Designing a nanobody against an echinoidin-like protein from Diadema

A phenylalanine, the very last residue of the target sequence, lies under the nanobody we start from. The target is an echinoidin-like protein from the sea urchin Diadema, possibly just one domain of it. Every structure and binding outcome here is a computer prediction, and none is a laboratory measurement.

Target: MKLTIAFLVVLASYMAVGGQAYGCCPQYWTGFHGSCYRLFLAKKNWQEAENHCVRLGGHLTSVTSEAENDFLYNFWRDTFKTPSGWGFWIGYNDIRTERAWVWSDHSTLRAPYTKWRKNQPDNYKGSQNCGRMWYTGTTSDTARDWDDCSCGYLGNYICKLTF

Starting nanobody: QVQLQESGGGLVQPGGSLTLSCAASGYTNRITVMGWFRQAPGKENEGVAAIFIAVDYTTYADSVKGRFTISRDNAKDTVYLRMNSLKPEDTAIYYCASLVESDSGTHLDRYWGQGTQVTVSS

Modelled complex:
């Protein structure tokens, strides 16, 4: 089956073509539009989650488009057949400067994408906050929106490889 | 705290091959990613290839995929870029870069080498 072997090699290269500067993702990582992501079932506070992603050569995931937002939500939901309502950590935070929200991977866009739940972030007095993608499984408060909460809560998280 | 030194650049004919190396020194035990960028005259930097050490993963720019190979000496803090089938458009200053986990583990610091010139001309 020489044609099949050559076809598989071409398929591997072809699948990698969809990504900027990235090939197929490493084992246990999921690819989307040229980036690689991994959901961790362990629950960590925001900083501990970020530190883990950093040791892997990445960060807590940024969200730069509606398509990426939808992918991350579906990736998380599909991993849990019955997802919790809490969601997962993303890299958005105002830890360094209150109300100055930044991505931990330093993604800066001239027109940054946001998907805050209505009236969020509220930047509750004096609190440093971290972003999460939240899931209710219900009507108008449905998932895929972001919420800010205390960075000390324990949650699942998604790492994204960066370079 | 980390120093990167490139070598192996030079003049080569179209279709030729060249191997670049990048040696890291200093506080190298926290290096998490090593790779190559290049800057052609009048153009912006572009990523060429990278190794993500912890997850043992390599990646390439589409423009070099299939022609360039990045590798790492596991016992040393040195990466290599083997460049085959070189084209005039590969002419650039090639920069080694690394991402290094901070002492606190809270972020990645980027370090750059000084660059090495690769010229592909007939």
């Amino acid at each position: 089956m020489k044609l099949t072997i050559a076809f598989l090699v071409v398929l591997a290269s072809y699948m990698a073509v969809g990504g900027q500067a990235y090939g197929c993702c490493p084992q246990y990582w999921t690819g989307f539009h040229g980036s690689c992501y991994r959901l961790f079932l362990a629950k960590k506070n925001w900083q501990e989650a970020e530190n883990h992603c950093v040791r892997l050569g990445g960060h807590l995931t940024s969200v730069t488009s509606e398509a990426e937002n939808d992918f991350l939500y579906n990736f998380w939901r599909d991993t849990f057949k019955t997802p919790s309502g809490w969601g997962f950590w993303i890299g958005y935070n105002d830890i360094r400067t209150e109300r100055a929200w930044v991505w931990s991977d330093h993604s800066t866009l001239r027109a940054p994408y946001t998907k805050w739940r209505k009236n969020q972030p509220d930047n509750y007095k004096g609190s440093q906050n971290c972003g999460r993608m939240w899931y209710t499984g219900t009507t108008s408060d449905t998932a895929r929106d972001w919420d800010d909460c205390s960075c000390g809560y324990l949650g699942n998280y998604i790492c994204k490889l960066t370079f | 705290q980390v120093q990167l030194q490139e070598s192996g650049g030079g003049l080569v004919q179209p279709g030729g091959s060249l191997t670049l190396s990048c040696a890291a020194s200093g506080y190298t035990n926290r290096i998490t990613v090593m790779g190559w960028f290049r800057q052609a005259p009048g153009k912006e930097n572009e990523g060429v290839a990278a190794i993500f050490i912890a997850v043992d993963y390599t990646t390439y720019a589409d423009s070099v995929k299939g022609r360039f190979t990045i590798s790492r000496d596991n016992a040393k803090d040195t990466v290599y870029l083997r460049m085959n089938s070189l084209k005039p458009e590969d002419t650039a200053i090639y920069y080694c870069a690394s991402l290094v986990e901070s002492d606190s583990g809270t972020h990645l610091d980027r370090y750059w080498g000084q660059g090495t010139q690769v010229t592909v001309s007939s």

Numbering runs sequentially along each chain and follows no antibody scheme. The binder's framework and all three CDR loops meet that phenylalanine, target F163. CDR2 also covers the target's C24 to P26 loop, while CDR3 reaches V54 on a target helix. All replacements are in the binder, and each mutant is compared with the best design so far, the reference.

1. Before we order V33→W/L99→F, do we expect it to hurt binding? V33 in CDR1 rests against target G57 and F163, and L99 in CDR3 also meets F163. Yes, predicted binding suffers badly, and the mutant cannot be placed reliably on the target. Two larger rings may crowd F163, though we cannot blame either alone.

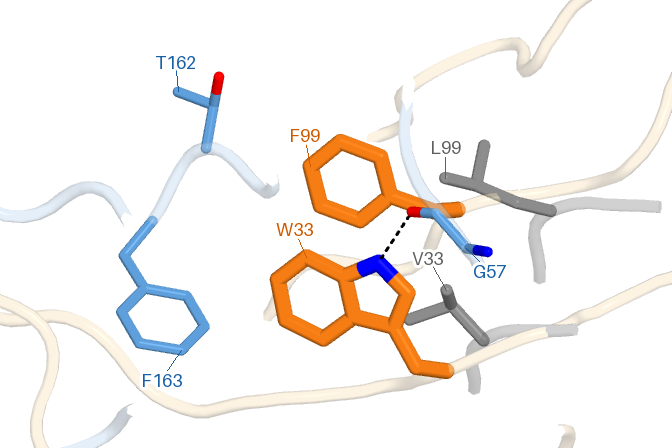
V33→W/L99→F near target G57, T162 and F163, with old side chains gray, new ones orange and target residues blue. Only one of the repeated predictions is pictured each time, with dashes for its possible hydrogen bonds; a bond that most other predictions lack is treated as absent in the text.

2. Does the R110→W mutant lose affinity? The binder's R110, in CDR3, only grazes target F163. Yes, predicted affinity falls sharply, and no dependable complex emerges. So faint a contact does not explain the loss; perhaps the arginine supports the loop's shape.

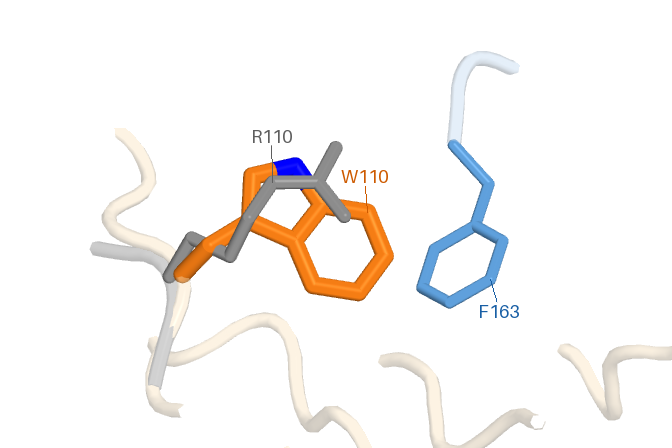
R110→W laid onto the reference pose, near target F163.

3. Say we engineer A54→K/Y57→D into CDR2: gain, loss or no real change? A54 touches target L56, while Y57 lies across G23, C24, C25, P26, C36 and L161 and hydrogen-bonds to the C24 backbone. The prediction is a large loss, with the binder's position left uncertain. Charges probably suit this largely nonpolar surface poorly, but their separate effects are unknown.

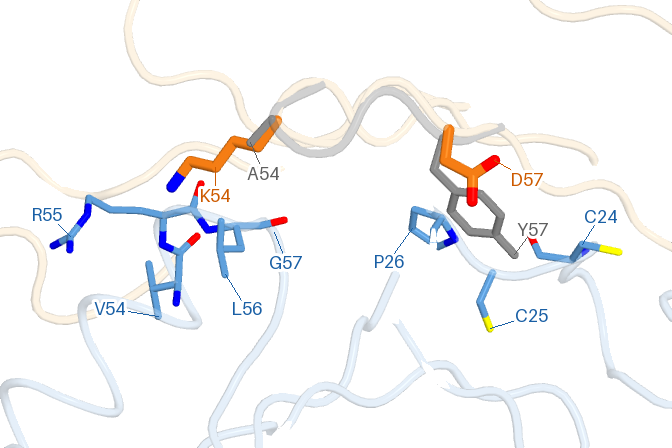
A54→K/Y57→D laid onto the reference pose, near target C24 to P26 and V54 to G57.

4. Where does E101→M stand relative to the reference? E101 in CDR3 leans on target V54. The mutant comes out ahead in predicted binding and becomes the reference. Methionine keeps V54 and reaches target R55 too. A flexible, uncharged chain probably sits better than a carboxylate against valine and the hydrocarbon stem of arginine.

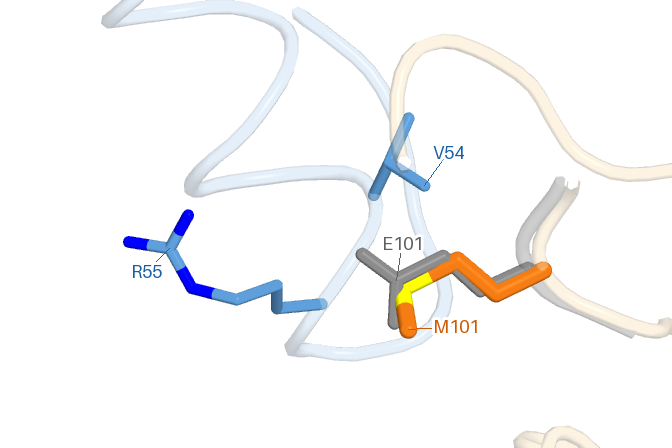
E101→M beside target V54 and R55.

5. Does T58→K make the binder bind better? T58 in CDR2 has no lasting contact with the target. No, predicted binding stays about the same, so we keep the reference. Lysine finds no partner either, which probably explains the indifference. Binder A97 loses its contact with target F163 at no evident cost.

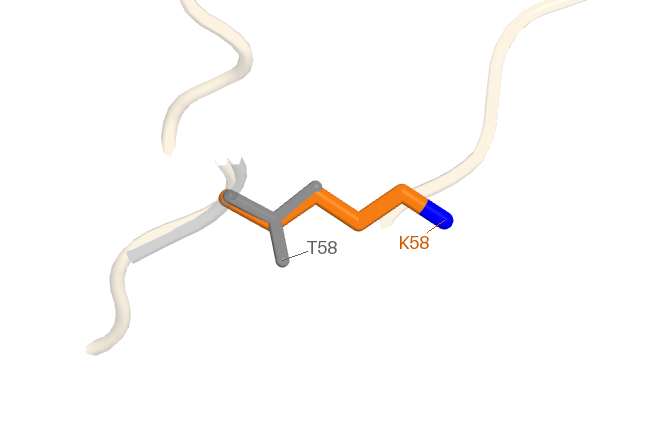
T58→K, with no target residue near enough to draw.

6. Would R110→W hurt binding with M101 in place? The binder's arginine still just brushes target F163. Yes, predicted binding again suffers heavily, and the complex is unresolved. The same result in both backgrounds suggests a problem with this replacement itself, though the contacts do not reveal it.

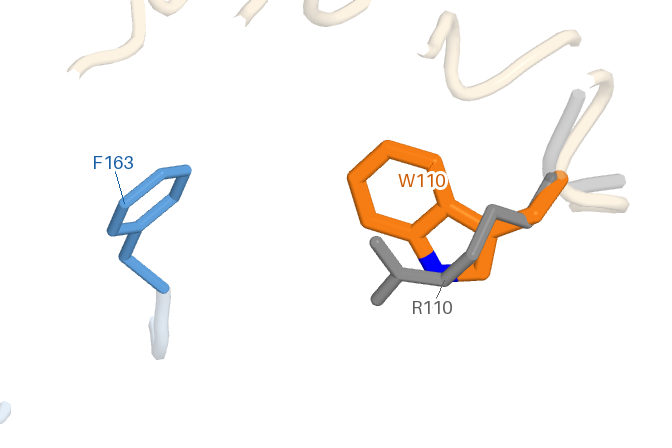
R110→W near target F163.

7. Does the A97→G mutant lose affinity? A97, at the base of CDR3, sets its methyl group against target F163. Yes, predicted affinity drops. Glycine scarcely reaches the ring. Since T58→K shed that contact harmlessly, a looser backbone may matter as much as the missing methyl.

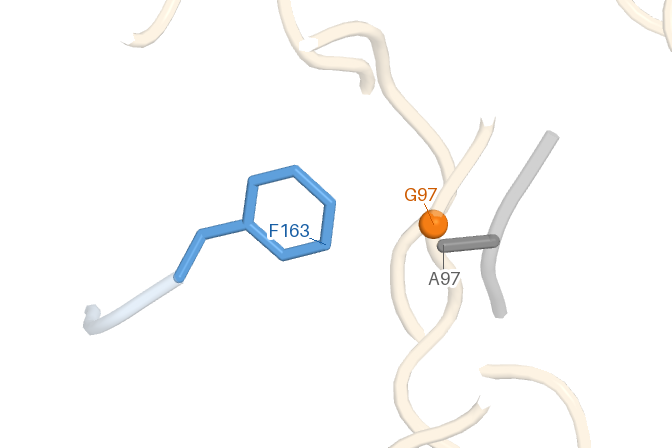
A97→G beside target F163.

8. Suppose we build H107→W: gain, loss or no real change? H107 in CDR3 makes only glancing contact with target V54. The prediction is a loss. Tryptophan gets no closer a hold on V54, and binder T106 now meets target N51. The larger ring may shift the loop, but these contacts do not account for the decline.

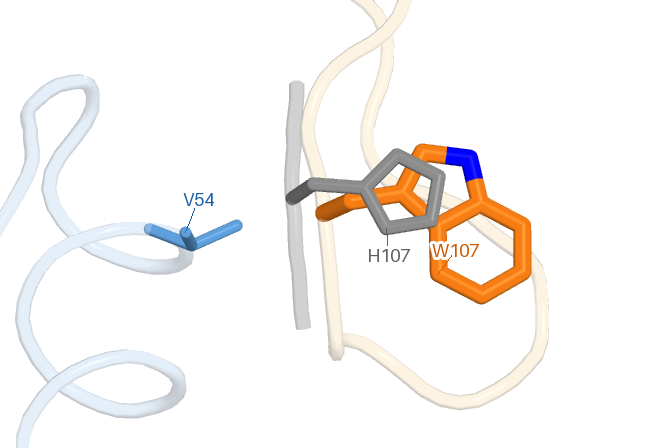
H107→W near target V54, with the reference laid onto the mutant's pose.

9. Where would you place F52→T/G105→T against the reference? F52 in CDR2 covers target L161 and T162, and G105 in CDR3 skims N51 and V54. It falls far behind in predicted binding, with no trustworthy placement. Threonine may offer too little surface at 52, or restrict a turn that needs glycine at 105; we cannot tell which.

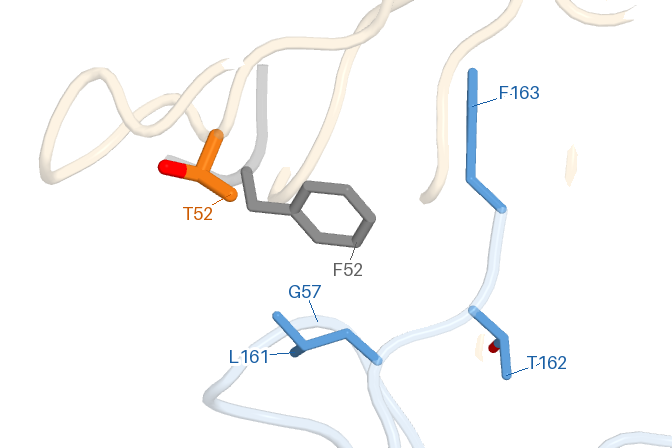
F52→T laid onto the reference pose, near target G57, L161, T162 and F163.

10. Does S98→L improve binding? S98 in CDR3 is at the very edge of contact with target F163. No, predicted binding is far worse, and the mutant has no convincing position on the target. Leucine may simply not fit at the loop's base, although the contacts cannot confirm that.

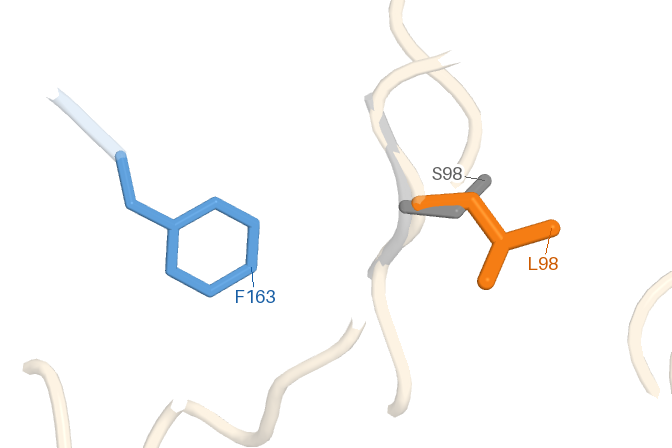
S98→L laid onto the reference pose, near target F163.

11. If we order F52→L/L108→N, should we expect binding to suffer? F52 lies on target L161 and T162, and L108 in CDR3 nestles against V54, G57 and H59. Yes, predicted binding suffers greatly, and the arrangement of the complex becomes uncertain. Losing the ring at 52 and turning 108 polar could each weaken nonpolar packing. Both F52 mutants carry a second replacement, so neither proves the ring essential.

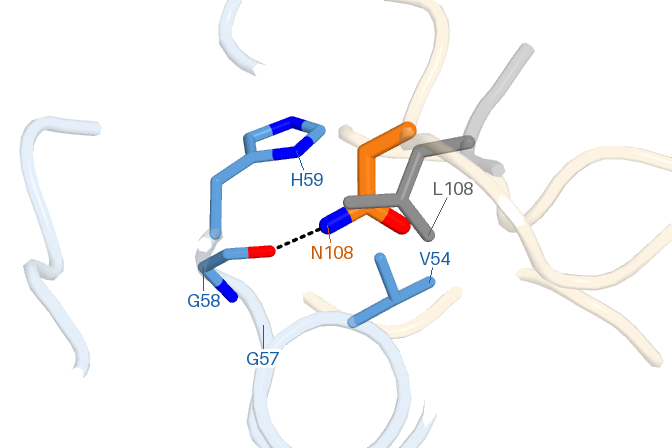
L108→N near target V54, G57, G58 and H59.

12. Does the T32→W mutant give up affinity? T32 in CDR1 lightly touches target V54, R55 and G57. Yes, it is predicted to lose a great deal, and no reliable complex forms in the model. A broad, rigid ring probably finds no room at the end of the target helix.

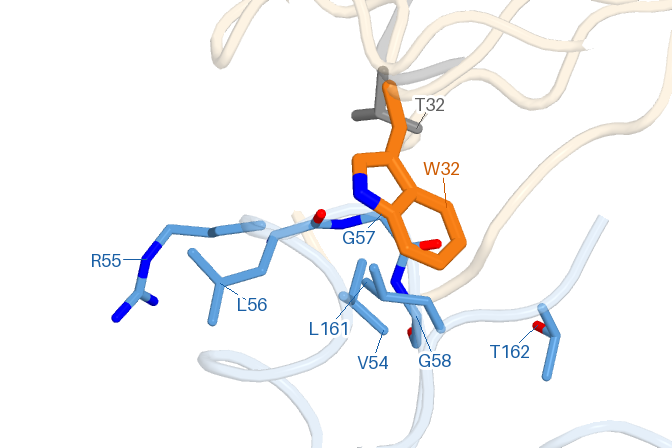
T32→W laid onto the reference pose, near target V54 to G58, L161 and T162.

13. Say we make Y57→N: gain, loss or no real change? Y57 hydrogen-bonds to the backbone of target C24 and spreads over C24, C25, P26, C36 and L161. We get a predicted loss. Asparagine keeps the hydrogen bond and still meets C25 and P26, but the remaining packing goes. Tyrosine's value therefore seems to lie in its broad ring, which also fits the result with aspartate.

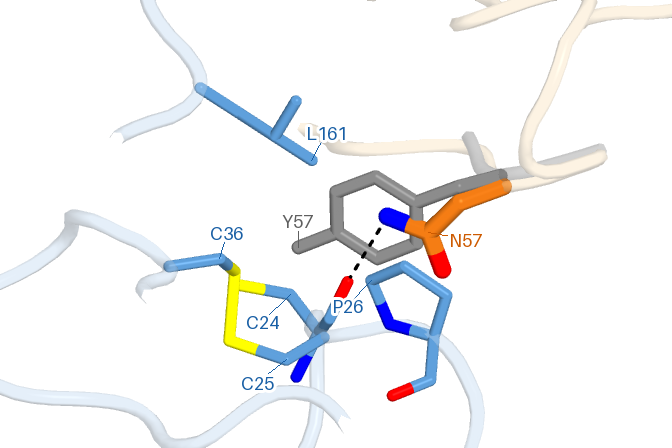
Y57→N beside target C24, C25, P26, C36 and L161.

14. Where does T32→Q/L99→R stand against the reference? T32 grazes target V54, R55 and G57, and L99 presses on F163. It is ahead in predicted binding, and both replacements enter the reference. Slender, flexible Q32 keeps the same light contacts, while R99 trades the packing on F163 for a hydrogen bond to target H59. That bond is a plausible source of the gain, but neither replacement is tested alone.

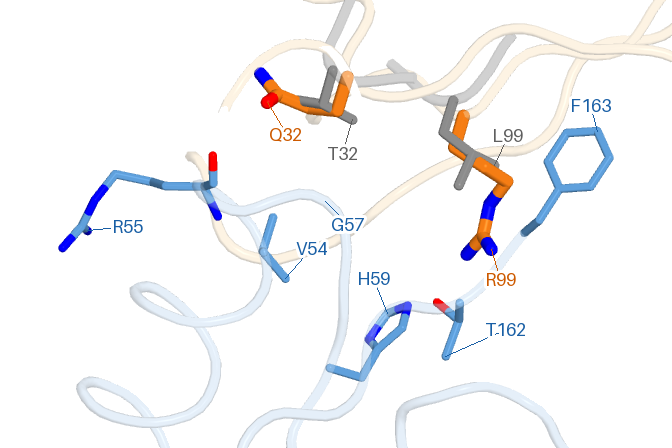
T32→Q/L99→R near target V54, R55, G57, H59, T162 and F163.

15. Does G35→L/D103→P make for tighter binding? G35 in CDR1 hardly reaches target F163, and D103 in CDR3 has no persistent target contact. Yes, predicted binding goes up, and both replacements are kept. L35 now packs against F163, while P103 stays clear of the target. Binder T59 also meets F163, and R99 hydrogen-bonds to the backbone of target T162. Meanwhile V33 and F52 release F163, and Y57 releases L161. Leucine may fill a gap and proline may stiffen CDR3, but we cannot divide the credit.

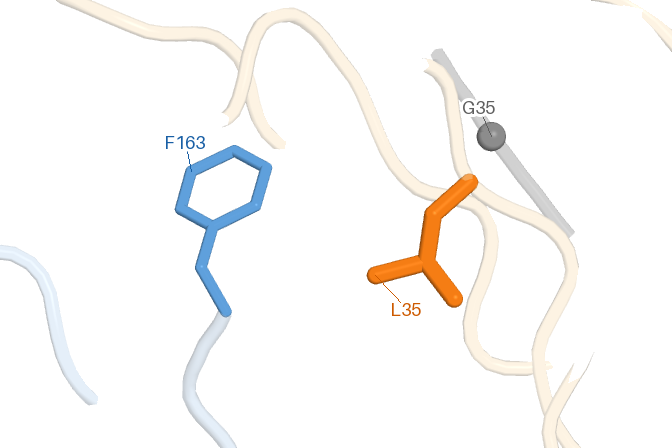
G35→L beside target F163.

The best design overall carries T32→Q/G35→L/L99→R/E101→M/D103→P. It is predicted to bind far better than the starting nanobody, and its interface is modelled with confidence.

Final nanobody: QVQLQESGGGLVQPGGSLTLSCAASGYTNRIQVMLWFRQAPGKENEGVAAIFIAVDYTTYADSVKGRFTISRDNAKDTVYLRMNSLKPEDTAIYYCASRVMSPSGTHLDRYWGQGTQVTVSS

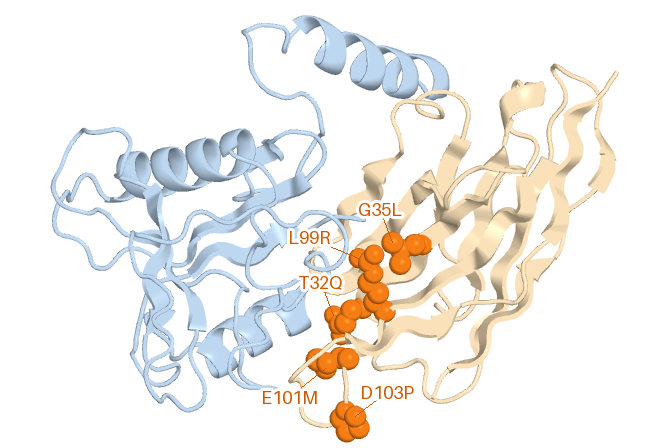
The final complex, with the target pale blue, the binder pale orange and side chains that differ from the start as orange spheres.

So what does this target want? The predictions favor a snug, mostly nonpolar seat for its F163, made by binder L35, A50 and T59. They favor aromatic cover from Y57 over the target's C24 to P26 loop and C36, and probably from F52 over L161 and T162. Nearby, the small nonpolar A54 and V55 meet target L56, with V55 also touching P26 and W29. Around target V54, the preference is for aliphatic chains, supplied by M101 and L108.

Polar groups appear useful where they have partners: binder R99 reaches the backbone of target T162, and framework E44 forms a salt bridge with the target's R110. The binder's own R110, which ends up against target H106, is best left alone.

The predictions discourage tryptophan at 32, 107 and 110, leucine at 98, large rings at 33 and 99 together, glycine at 97, and a small polar residue at 57. A light contact, on this target, does not mean there is room for a larger side chain.